# A minibinder against a plant receptor protein-tyrosine kinase

The target is a receptor protein-tyrosine kinase from Pentapetalae, and the sequence used may be one domain of it.

Target sequence: MPEELGNLTELVDLDISVNQLTGSIPDSICRLPKLYSLQLYNNSLTGEIPASLGDSKTLGILSVYDNNLTGDVPQNLGKSSPMVLLDLSENQLSGRLPPYICTGGKLVYFLVLSNMLTGEIPESYAKCNSLLRFRVSNNKLEGPVPAGLFGLPHVSIIDLAFNQ

Starting binder sequence: SENFPFDPENDVIVMLPFKPTVTREDLERFYSDVAGDEWRLDSFERMPSGIVNATILMSRSALRRLGENAERLFLLLA

Predicted complex (target, then binder):
């Protein structure tokens, strides 16, 4: 996946999903100053999700499901950006769930099924009042479930199956 | 309640892992007490480890009542 795509400084939406892309996600793309939507699902991408996505002030949609991605989920995802959709499902991601993903108050889809994620579900997820779907099945999550998840006003799917 | 008519546009799907000691009867008793008639057990799958993964269909109001009974629910979760 070419680093030169990071030269497109006006890029808002990048969608190269359902292809045969290989190699890693370039950090230069993740630093694009206007990037709102990054969709690379159904490829053969490897390596880690660049931590620089956690520093984004513009990212709303990250969909990289069904690749061979490894390493930690960027912990600062959504801390400074208007996250609406996160789909990291069907990779080999490890480490903990991103604790700040709900900060923007606009998260609708949180989908991280079928990875190797560990640790507890952050209590802050109980305040994700815009959530429609929360799916974390088939991971290695453990510990207490935030009771407020069951009080979320718009949720239609709560999926915690196949964990601890 | 086997008779709960699930509406995919308005109702909720809840998928949870339960302790190995939990039986179908335990879940039926618990959810009947908490949710009345506004729920249905869609699947009950016991894994080789003993843990039960169950799918419960419920109304949004039943989900809210489940949350109000979270401490009781957590005694059943794996």
């Amino acid at each position: 996946m070419p680093e030169e795509l990071g030269n497109l400084t006006e890029l808002v939406d990048l969608d190269i999903s359902v292809n045969q892309l290989t190699g890693s996600i370039p950090d230069s793309i993740c630093r694009l100053p206007k990037l709102y939507s990054l969709q690379l699902y159904n490829n053969s991408l490897t390596g880690e999700i660049p931590a620089s996505l956690g520093d984004s002030k513009t990212l709303g949609i990250l969909s990289v499901y069904d690749n061979n991605l490894t390493g930690d989920v960027p912990q600062n995802l959504g801390k400074s950006s208007p996250m609406v959709l996160l789909d990291l499902s069907e990779n080999q991601l490890s480490g903990r769930l991103p604790p700040y993903i709900c900060t923007g108050g606009k998260l609708v889809y949180f989908l991280v099924l079928s990875n190797m994620l560990t640790g507890e579900i952050p209590e802050s997820y109980a305040k994700c009042n815009s959530l429609l779907r929360f799916r974390v099945s088939n991971n290695k999550l453990e510990g207490p479930v935030p009771a407020g998840l069951f009080g979320l006003p718009h949720v239609s799917i709560i999926d915690l199956a196949f964990n601890q | 309640s086997e008779n709960f008519p699930f509406d995919p546009e308005n109702d909720v799907i809840v998928m949870l892992p339960f302790k190995p000691t939990v039986t179908r009867e335990d879940l039926e008793r618990f959810y009947s007490d908490v949710a009345g008639d506004e729920w249905r057990l869609d699947s009950f799958e016991r894994m080789p480890s003993g843990i039960v993964n169950a799918t419960i269909l419920m109304s949004r109001s039943a989900l809210r009542r489940l949350g109000e009974n979270a401490e009781r629910l957590f005694l059943l979760l794996a």

The structures are models, and whether each substitution strengthened, weakened or preserved binding was also judged by computation, not by experiment.

## Helix 2 and the first strand

The first candidate carried three substitutions on the binder's helix 2: R60K, L66F and A70Y. Together they were predicted to weaken binding by a large margin, so the starting design remained the parent sequence. In the parent, Arg60 hydrogen-bonded through its side chain to the backbone of target Pro153 and Val155 and lay against His154. Lys60 kept only light contact with those three residues. Phe66 still rested on target Phe150, as Leu66 had, and Tyr70 made more contacts than Ala70, reaching Val145, Ala147 and Phe150 and bonding to the backbone of Val145. One plausible reading is that the lost arginine hydrogen bonds cost more than the tyrosine gained, but the three changes were not separated.

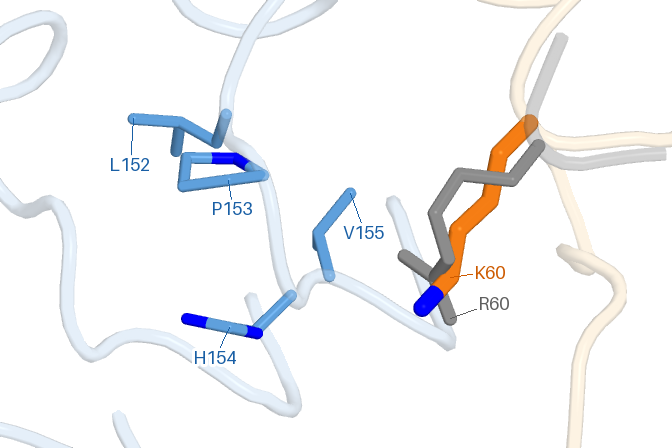
Close-up of R60K, with the old side chain in gray, the new one in orange and target residues Leu152, Pro153, His154 and Val155 in blue. Each close-up shows one of several predicted models, with close polar atoms joined by dashes; the discussion ignores those that don't recur across predictions.

The next candidate combined M15Q on strand 1 with L63K and G67K on helix 2. Computed binding went down sharply, and the parent sequence stayed as it was. Gln15 kept the strand's backbone hydrogen bonds to target Ile158, Leu160 and Ala161, and its side chain added one to Arg135. Lys63 bonded to the backbone of Phe150 and Leu152, but gave up the contact that Leu63 had made with Ile158. Lys67 touched Ala147, Gly148, Phe150 and Gly151, where Gly67 had made only slight contact. The new contacts therefore did not forecast the result. Placing a charged lysine where a leucine had met hydrophobic Phe150 and Ile158 may have been part of the cost, though no single change can be blamed.

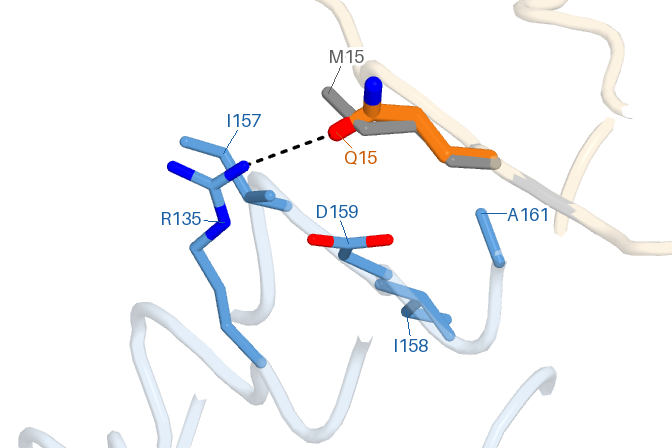
Close-up of M15Q, with target residues Arg135, Ile157, Ile158, Asp159 and Ala161.

V14A, also on strand 1, was then tested alone. Predicted affinity was lower, a plain loss though not a drastic one, and Val14 was retained. In the parent sequence, Val14 made only light contact with target Phe150 and Ile158. Ala14 kept a faint contact with Ile158 and lost Phe150. Alanine is smaller and offers less hydrophobic surface, which probably explains the drop.

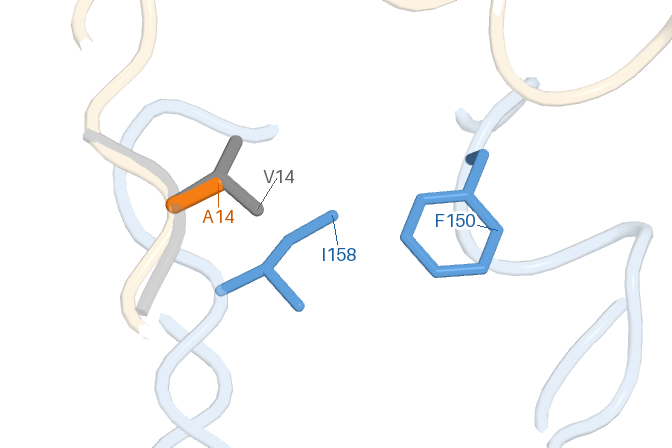
Close-up of V14A, with target residues Phe150 and Ile158.

Two positions further along the same strand, L16Y was the only change in the next candidate. It was expected to hurt binding badly, and Leu16 was kept. In the parent, Leu16 sat against target Phe150 and Leu160, a purely hydrophobic pairing. With Tyr16 the model no longer placed the binder on the target dependably, so the new contacts cannot be read. Tyrosine is larger than leucine and carries a polar hydroxyl, and either feature might be poorly tolerated here.

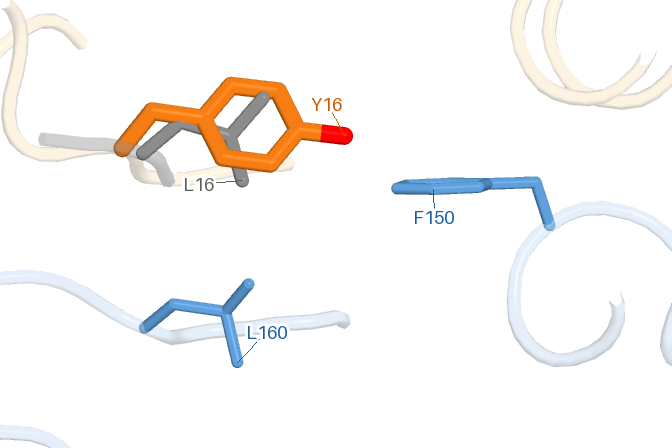
Close-up of L16Y, with target residues Phe150 and Leu160.

The following candidate paired two strand 1 substitutions, V12Q and M15H, with N53I on strand 3. Predicted binding was much weaker, and none of the three was carried forward. In the parent sequence, Val12 touched target Ser156, while Met15 lay against Asp159 as its backbone bonded to Ile158, Leu160 and Ala161. Asn53 rested on Ala161 and Phe162 and used its side chain to bond to the backbone of Phe162. No reliable arrangement came out of the model for the new design. Isoleucine cannot make a side-chain hydrogen bond as asparagine does, which may have contributed, but the individual effects remain unknown.

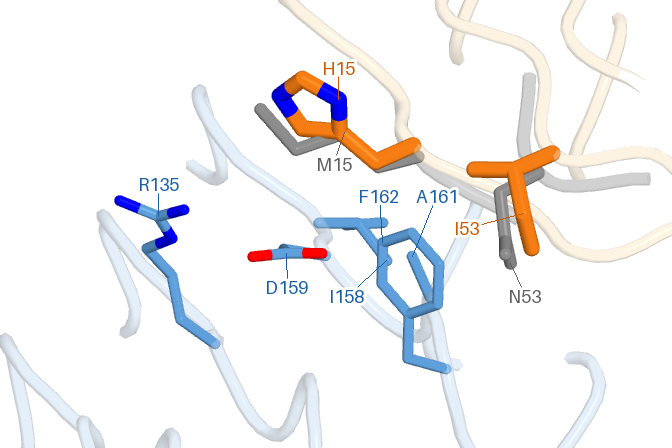
Close-up of M15H and N53I, with target residues Arg135, Ile158, Asp159, Ala161 and Phe162.

## Helix 1 and the far end of helix 2

On helix 1, R29E reversed a charge. Predicted binding was essentially unchanged, and the parent sequence kept Arg29. Neither the arginine nor the glutamate had a steady contact with the target, so a position outside the interface is the likely explanation.

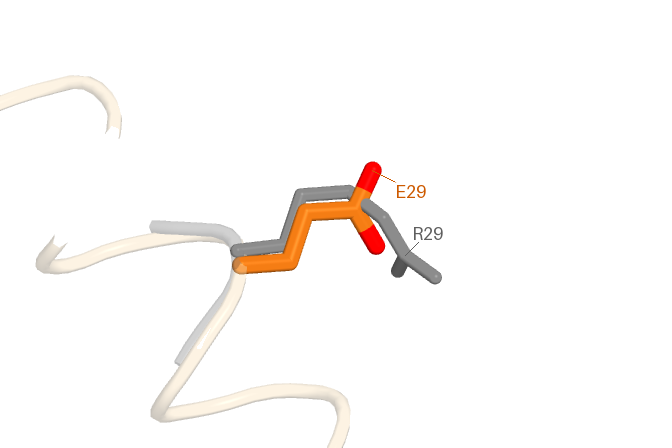
Close-up of R29E, with no target residue close enough to be drawn.

F74N changed a residue near the end of helix 2. This substitution was predicted to strengthen binding, and the design carrying it became the new parent sequence. Phe74 had rested on target Val145 and Ala147. Asn74 instead lay against Pro144 and used its side chain to hydrogen-bond to the backbone of Val145. Elsewhere, the binder's Arg60 gained contact with Pro153, and Leu77 gained contact with Val145. It seems that a polar side chain suits this spot better than a large hydrophobic ring.

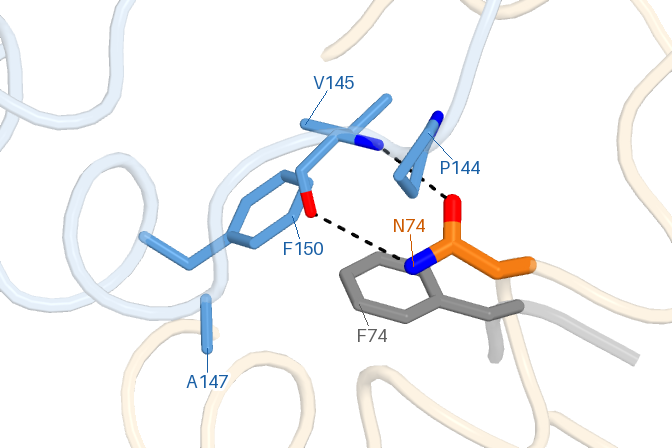
Close-up of F74N, with target residues Pro144, Val145, Ala147 and Phe150.

One residue earlier on the helix, L73F was tried in the design that now held Asn74. Computed binding went down, clearly but not drastically, and Leu73 stayed. Leu73 had touched target Phe150. Phe73 kept that contact and added one with Val145, while the binder's Val12 gained Val155 and its Asn53 lost Ala161. The contacts at position 73 do not explain the loss. Phenylalanine is bulkier than leucine, and its size may have been unwelcome.

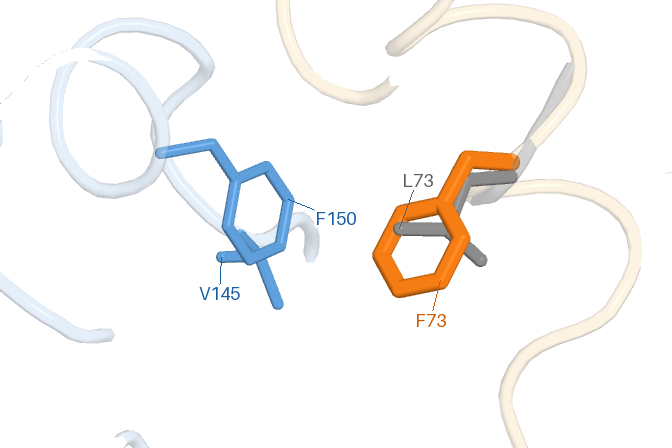
Close-up of L73F, with target residues Val145 and Phe150.

Another candidate joined V14F on strand 1, E45D on strand 2 and R60Q on helix 2. The set was expected to hurt binding severely, so the parent sequence was unchanged. Phe14 pressed more firmly on target Phe150 and Ile158 than Val14 had, while Asp45 lost the slight contact Glu45 had made with Phe162. Gln60 lost the arginine's hydrogen bonds to the backbone of Pro153 and Val155, retaining only light contact around them. Leu63 also moved away from Phe150 and Ile158 to touch Val155. The shorter, uncharged glutamine may be a poor stand-in for arginine, but the combination does not prove it.

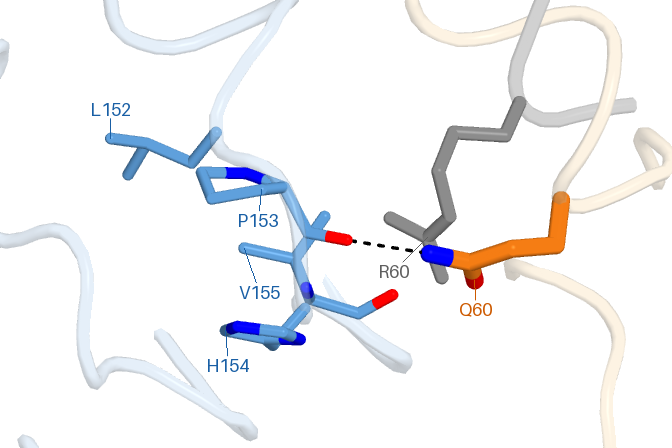
Close-up of R60Q, with target residues Leu152, Pro153, His154 and Val155.

Three substitutions toward the end of the binder came next: R64K and N74Y on helix 2, and L77K in the loop that follows. Predicted affinity was far lower, and Arg64, Asn74 and Leu77 were all retained. Lys64 grazed target Phe150 just as Arg64 had, and Lys77 still lay against Val145. The clearest local change was at position 74, where tyrosine lost both the contact with Pro144 and the hydrogen bond to the backbone of Val145. Ala70 also lost its contact with Ala147. Tyrosine's bulk may have suited this site poorly, although the test did not isolate it.

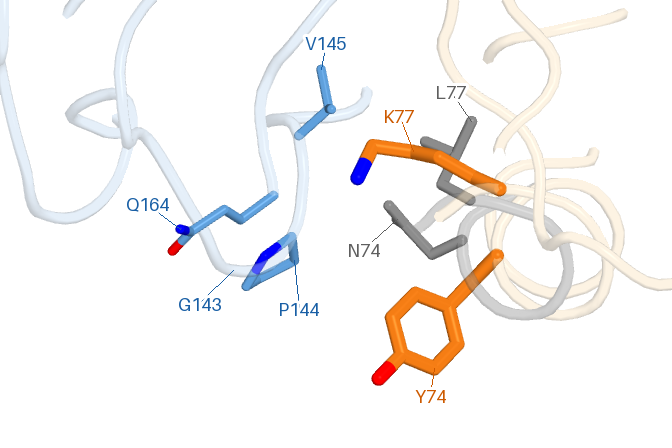
Close-up of N74Y and L77K, with target residues Gly143, Pro144, Val145 and Gln164.

## The N-terminal loop and strands 2 and 3

F6Y altered the loop near the binder's N-terminus. No real change in binding was predicted, and Phe6 was kept. Neither side chain had a steady contact with the target, so the added hydroxyl probably had nothing there to act on.

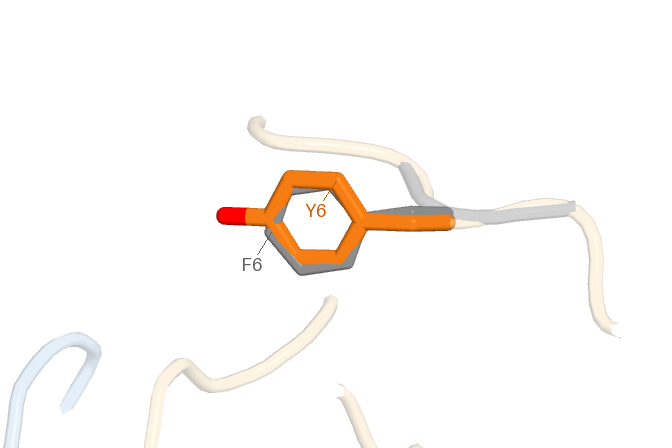
Close-up of F6Y, with no target residue close enough to be drawn.

The next candidate brought together P5V in the same loop, M47E on strand 2 and I51Q on strand 3. It was predicted to bind more strongly, and all three substitutions entered the new parent sequence alongside Asn74. Position 5 made no steady contact before or after. Glu47 still lay against target Phe162, as Met47 had. The most visible difference was at position 51, where isoleucine had only brushed Asn163 and the glutamine side chain hydrogen-bonded to its backbone. That polar contact is a reasonable source of the gain, but the three changes were never tested separately.

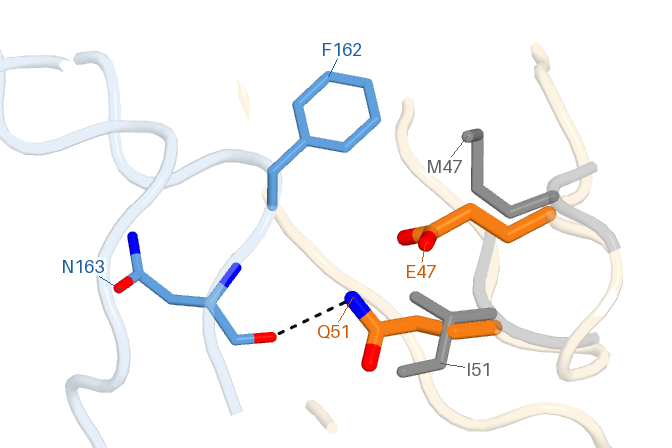
Close-up of I51Q and M47E, with target residues Phe162 and Asn163.

## Helix 2 revisited

L63I replaced one branched hydrophobic residue with another in the middle of helix 2. Computed binding held about level, and Leu63 remained in the parent sequence. Leucine had rested on target Phe150 and Ile158, whereas isoleucine kept only Phe150. The two side chains are similar in size and polarity, which may be why the lost contact made little difference.

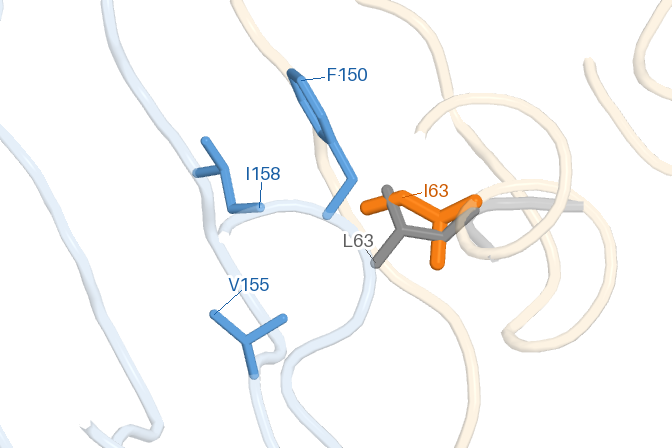
Close-up of L63I, with target residues Phe150, Val155 and Ile158.

V14W on strand 1 was then combined with R60Y and N74E on helix 2. Predicted binding was much weaker, and the parent sequence did not change. Before the substitutions, Val14 lightly touched target Phe150 and Ile158, Arg60 bonded to the backbone of Pro153 and Val155, and Asn74 bonded to the backbone of Val145. The model offered no trustworthy placement for the new design, so the fate of these contacts is unclear. Tryptophan is far larger than valine and may not have fitted, but the damage cannot be assigned to one position.

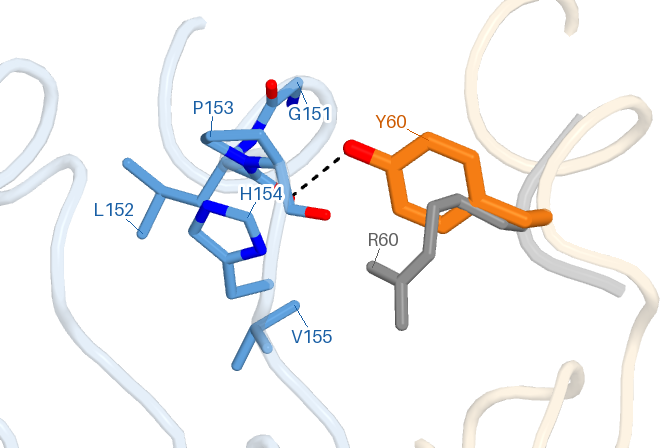
Close-up of R60Y, with target residues Gly151, Leu152, Pro153, His154 and Val155.

N74R tested position 74 by itself. Predicted binding stayed about the same, and Asn74 was kept. Arg74 lost the hydrogen bond to the backbone of target Val145 and only skimmed Pro144, while Leu77 lost its contact with Val145. The hydrogen bond therefore appears not to be essential on its own, and the site seems to accept a longer, charged side chain.

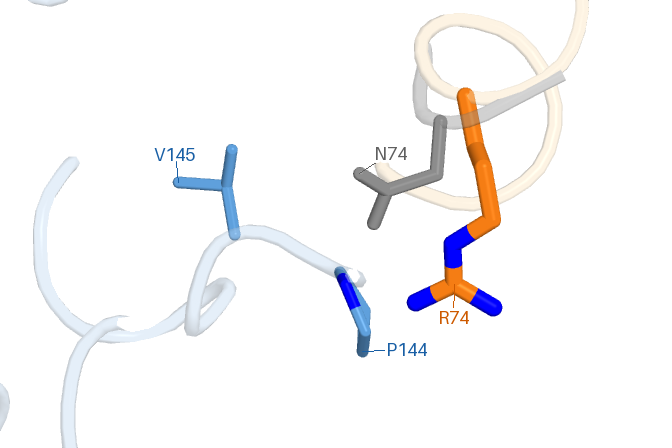
Close-up of N74R, with target residues Pro144 and Val145.

L63Y and N74P on helix 2 were joined by L77R in the following loop. Together they were expected to hurt binding greatly, and none was adopted. Tyr63 still touched target Phe150 and Ile158 and gained a side-chain hydrogen bond to the backbone of Leu149. Pro74 lost all steady contact, and Arg77 exchanged the leucine's contact with Val145 for faint ones with Glu142, Gly143 and Gln164. Replacing hydrophobic Leu77 with a charged residue may have contributed, but the three effects cannot be untangled.

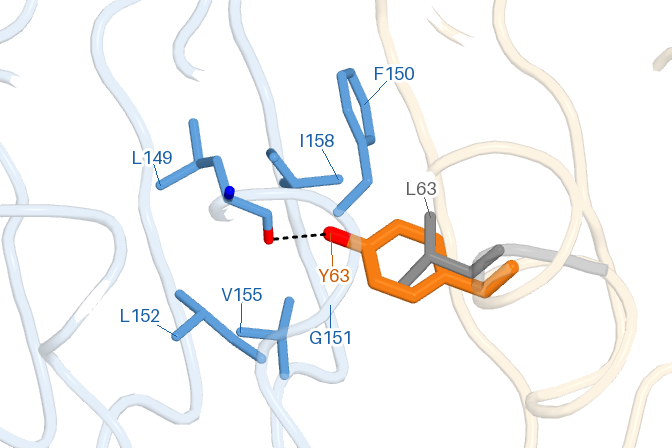
Close-up of L63Y, with target residues Leu149, Phe150, Gly151, Leu152, Val155 and Ile158.

N3D in the N-terminal loop and S32D on helix 1 were tested with N74Q on helix 2. Predicted binding was no different overall, and the parent sequence stood. Positions 3 and 32 had no steady target contact in either version. Gln74 kept both the contact with target Pro144 and the hydrogen bond to the backbone of Val145, though Leu77 lost Val145. Glutamine carries the same amide group as asparagine, which fits the level result.

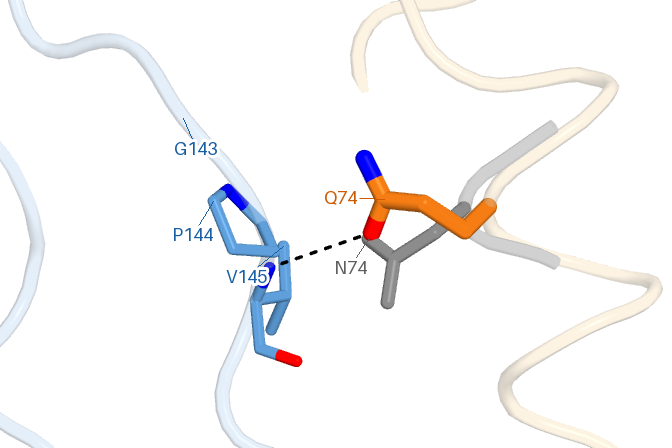
Close-up of N74Q, with target residues Gly143, Pro144 and Val145.

## The final design

The best design overall was the parent sequence carrying F74N, P5V, M47E and I51Q, and its predicted binding was stronger than that of the starting design.

Final binder sequence: SENFVFDPENDVIVMLPFKPTVTREDLERFYSDVAGDEWRLDSFEREPSGQVNATILMSRSALRRLGENAERLNLLLA

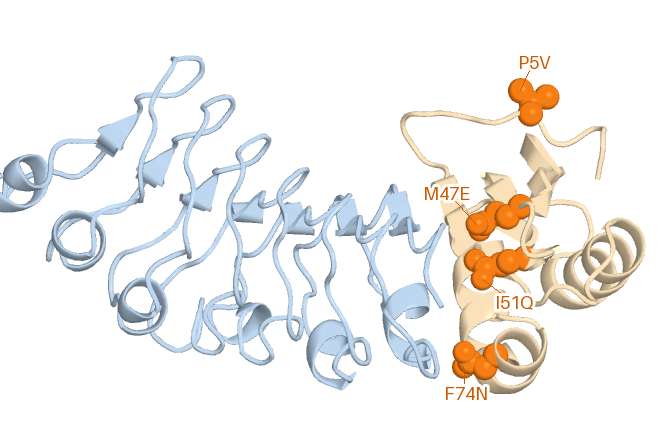
The whole final complex, with the target in pale blue, the binder in pale orange and the side chains that differ from the start as orange spheres.

## What this target wants from a binder

The predictions favor a binder whose first strand runs along target residues Ser156 to Ala161, with the backbones of Ile13 and Met15 forming hydrogen bonds there. Between them, position 14 favors valine over the smaller alanine. Much larger aromatic residues appeared there only in losing combinations, so their own effect is unsettled. Position 16 favors leucine over tyrosine. Keeping Met15 is the cautious choice, since both replacements came in combinations that did badly.

On helix 2, the hydrophobic face against target Phe150 matters. Position 63 accepts leucine or isoleucine, while lysine and tyrosine are doubtful because they were tried only in company. Position 73 favors leucine over phenylalanine. Arg60 looks worth preserving for its side-chain hydrogen bonds to the backbone of Pro153 and Val155: lysine, glutamine and tyrosine all appeared in much weaker candidates, though never alone.

At the end of that helix, near Pro144 and Val145, the predictions favor asparagine over phenylalanine at position 74, with arginine about equal and glutamine apparently so. Tyrosine, glutamate and proline are best treated with caution, as each was seen only in a losing combination. Leu77 is likewise a sensible residue to keep.

Around Phe162 and Asn163, the predictions favor Glu47 and Gln51 as part of a set, with Gln51's hydrogen bond the likeliest contributor. Asn53, which bonds to the backbone of Phe162, is prudent to retain. Changes at positions without steady target contact, such as 6 and 29, are expected to matter little. Extra contacts alone are a poor guide, because several candidates gained them and were still predicted to bind less well.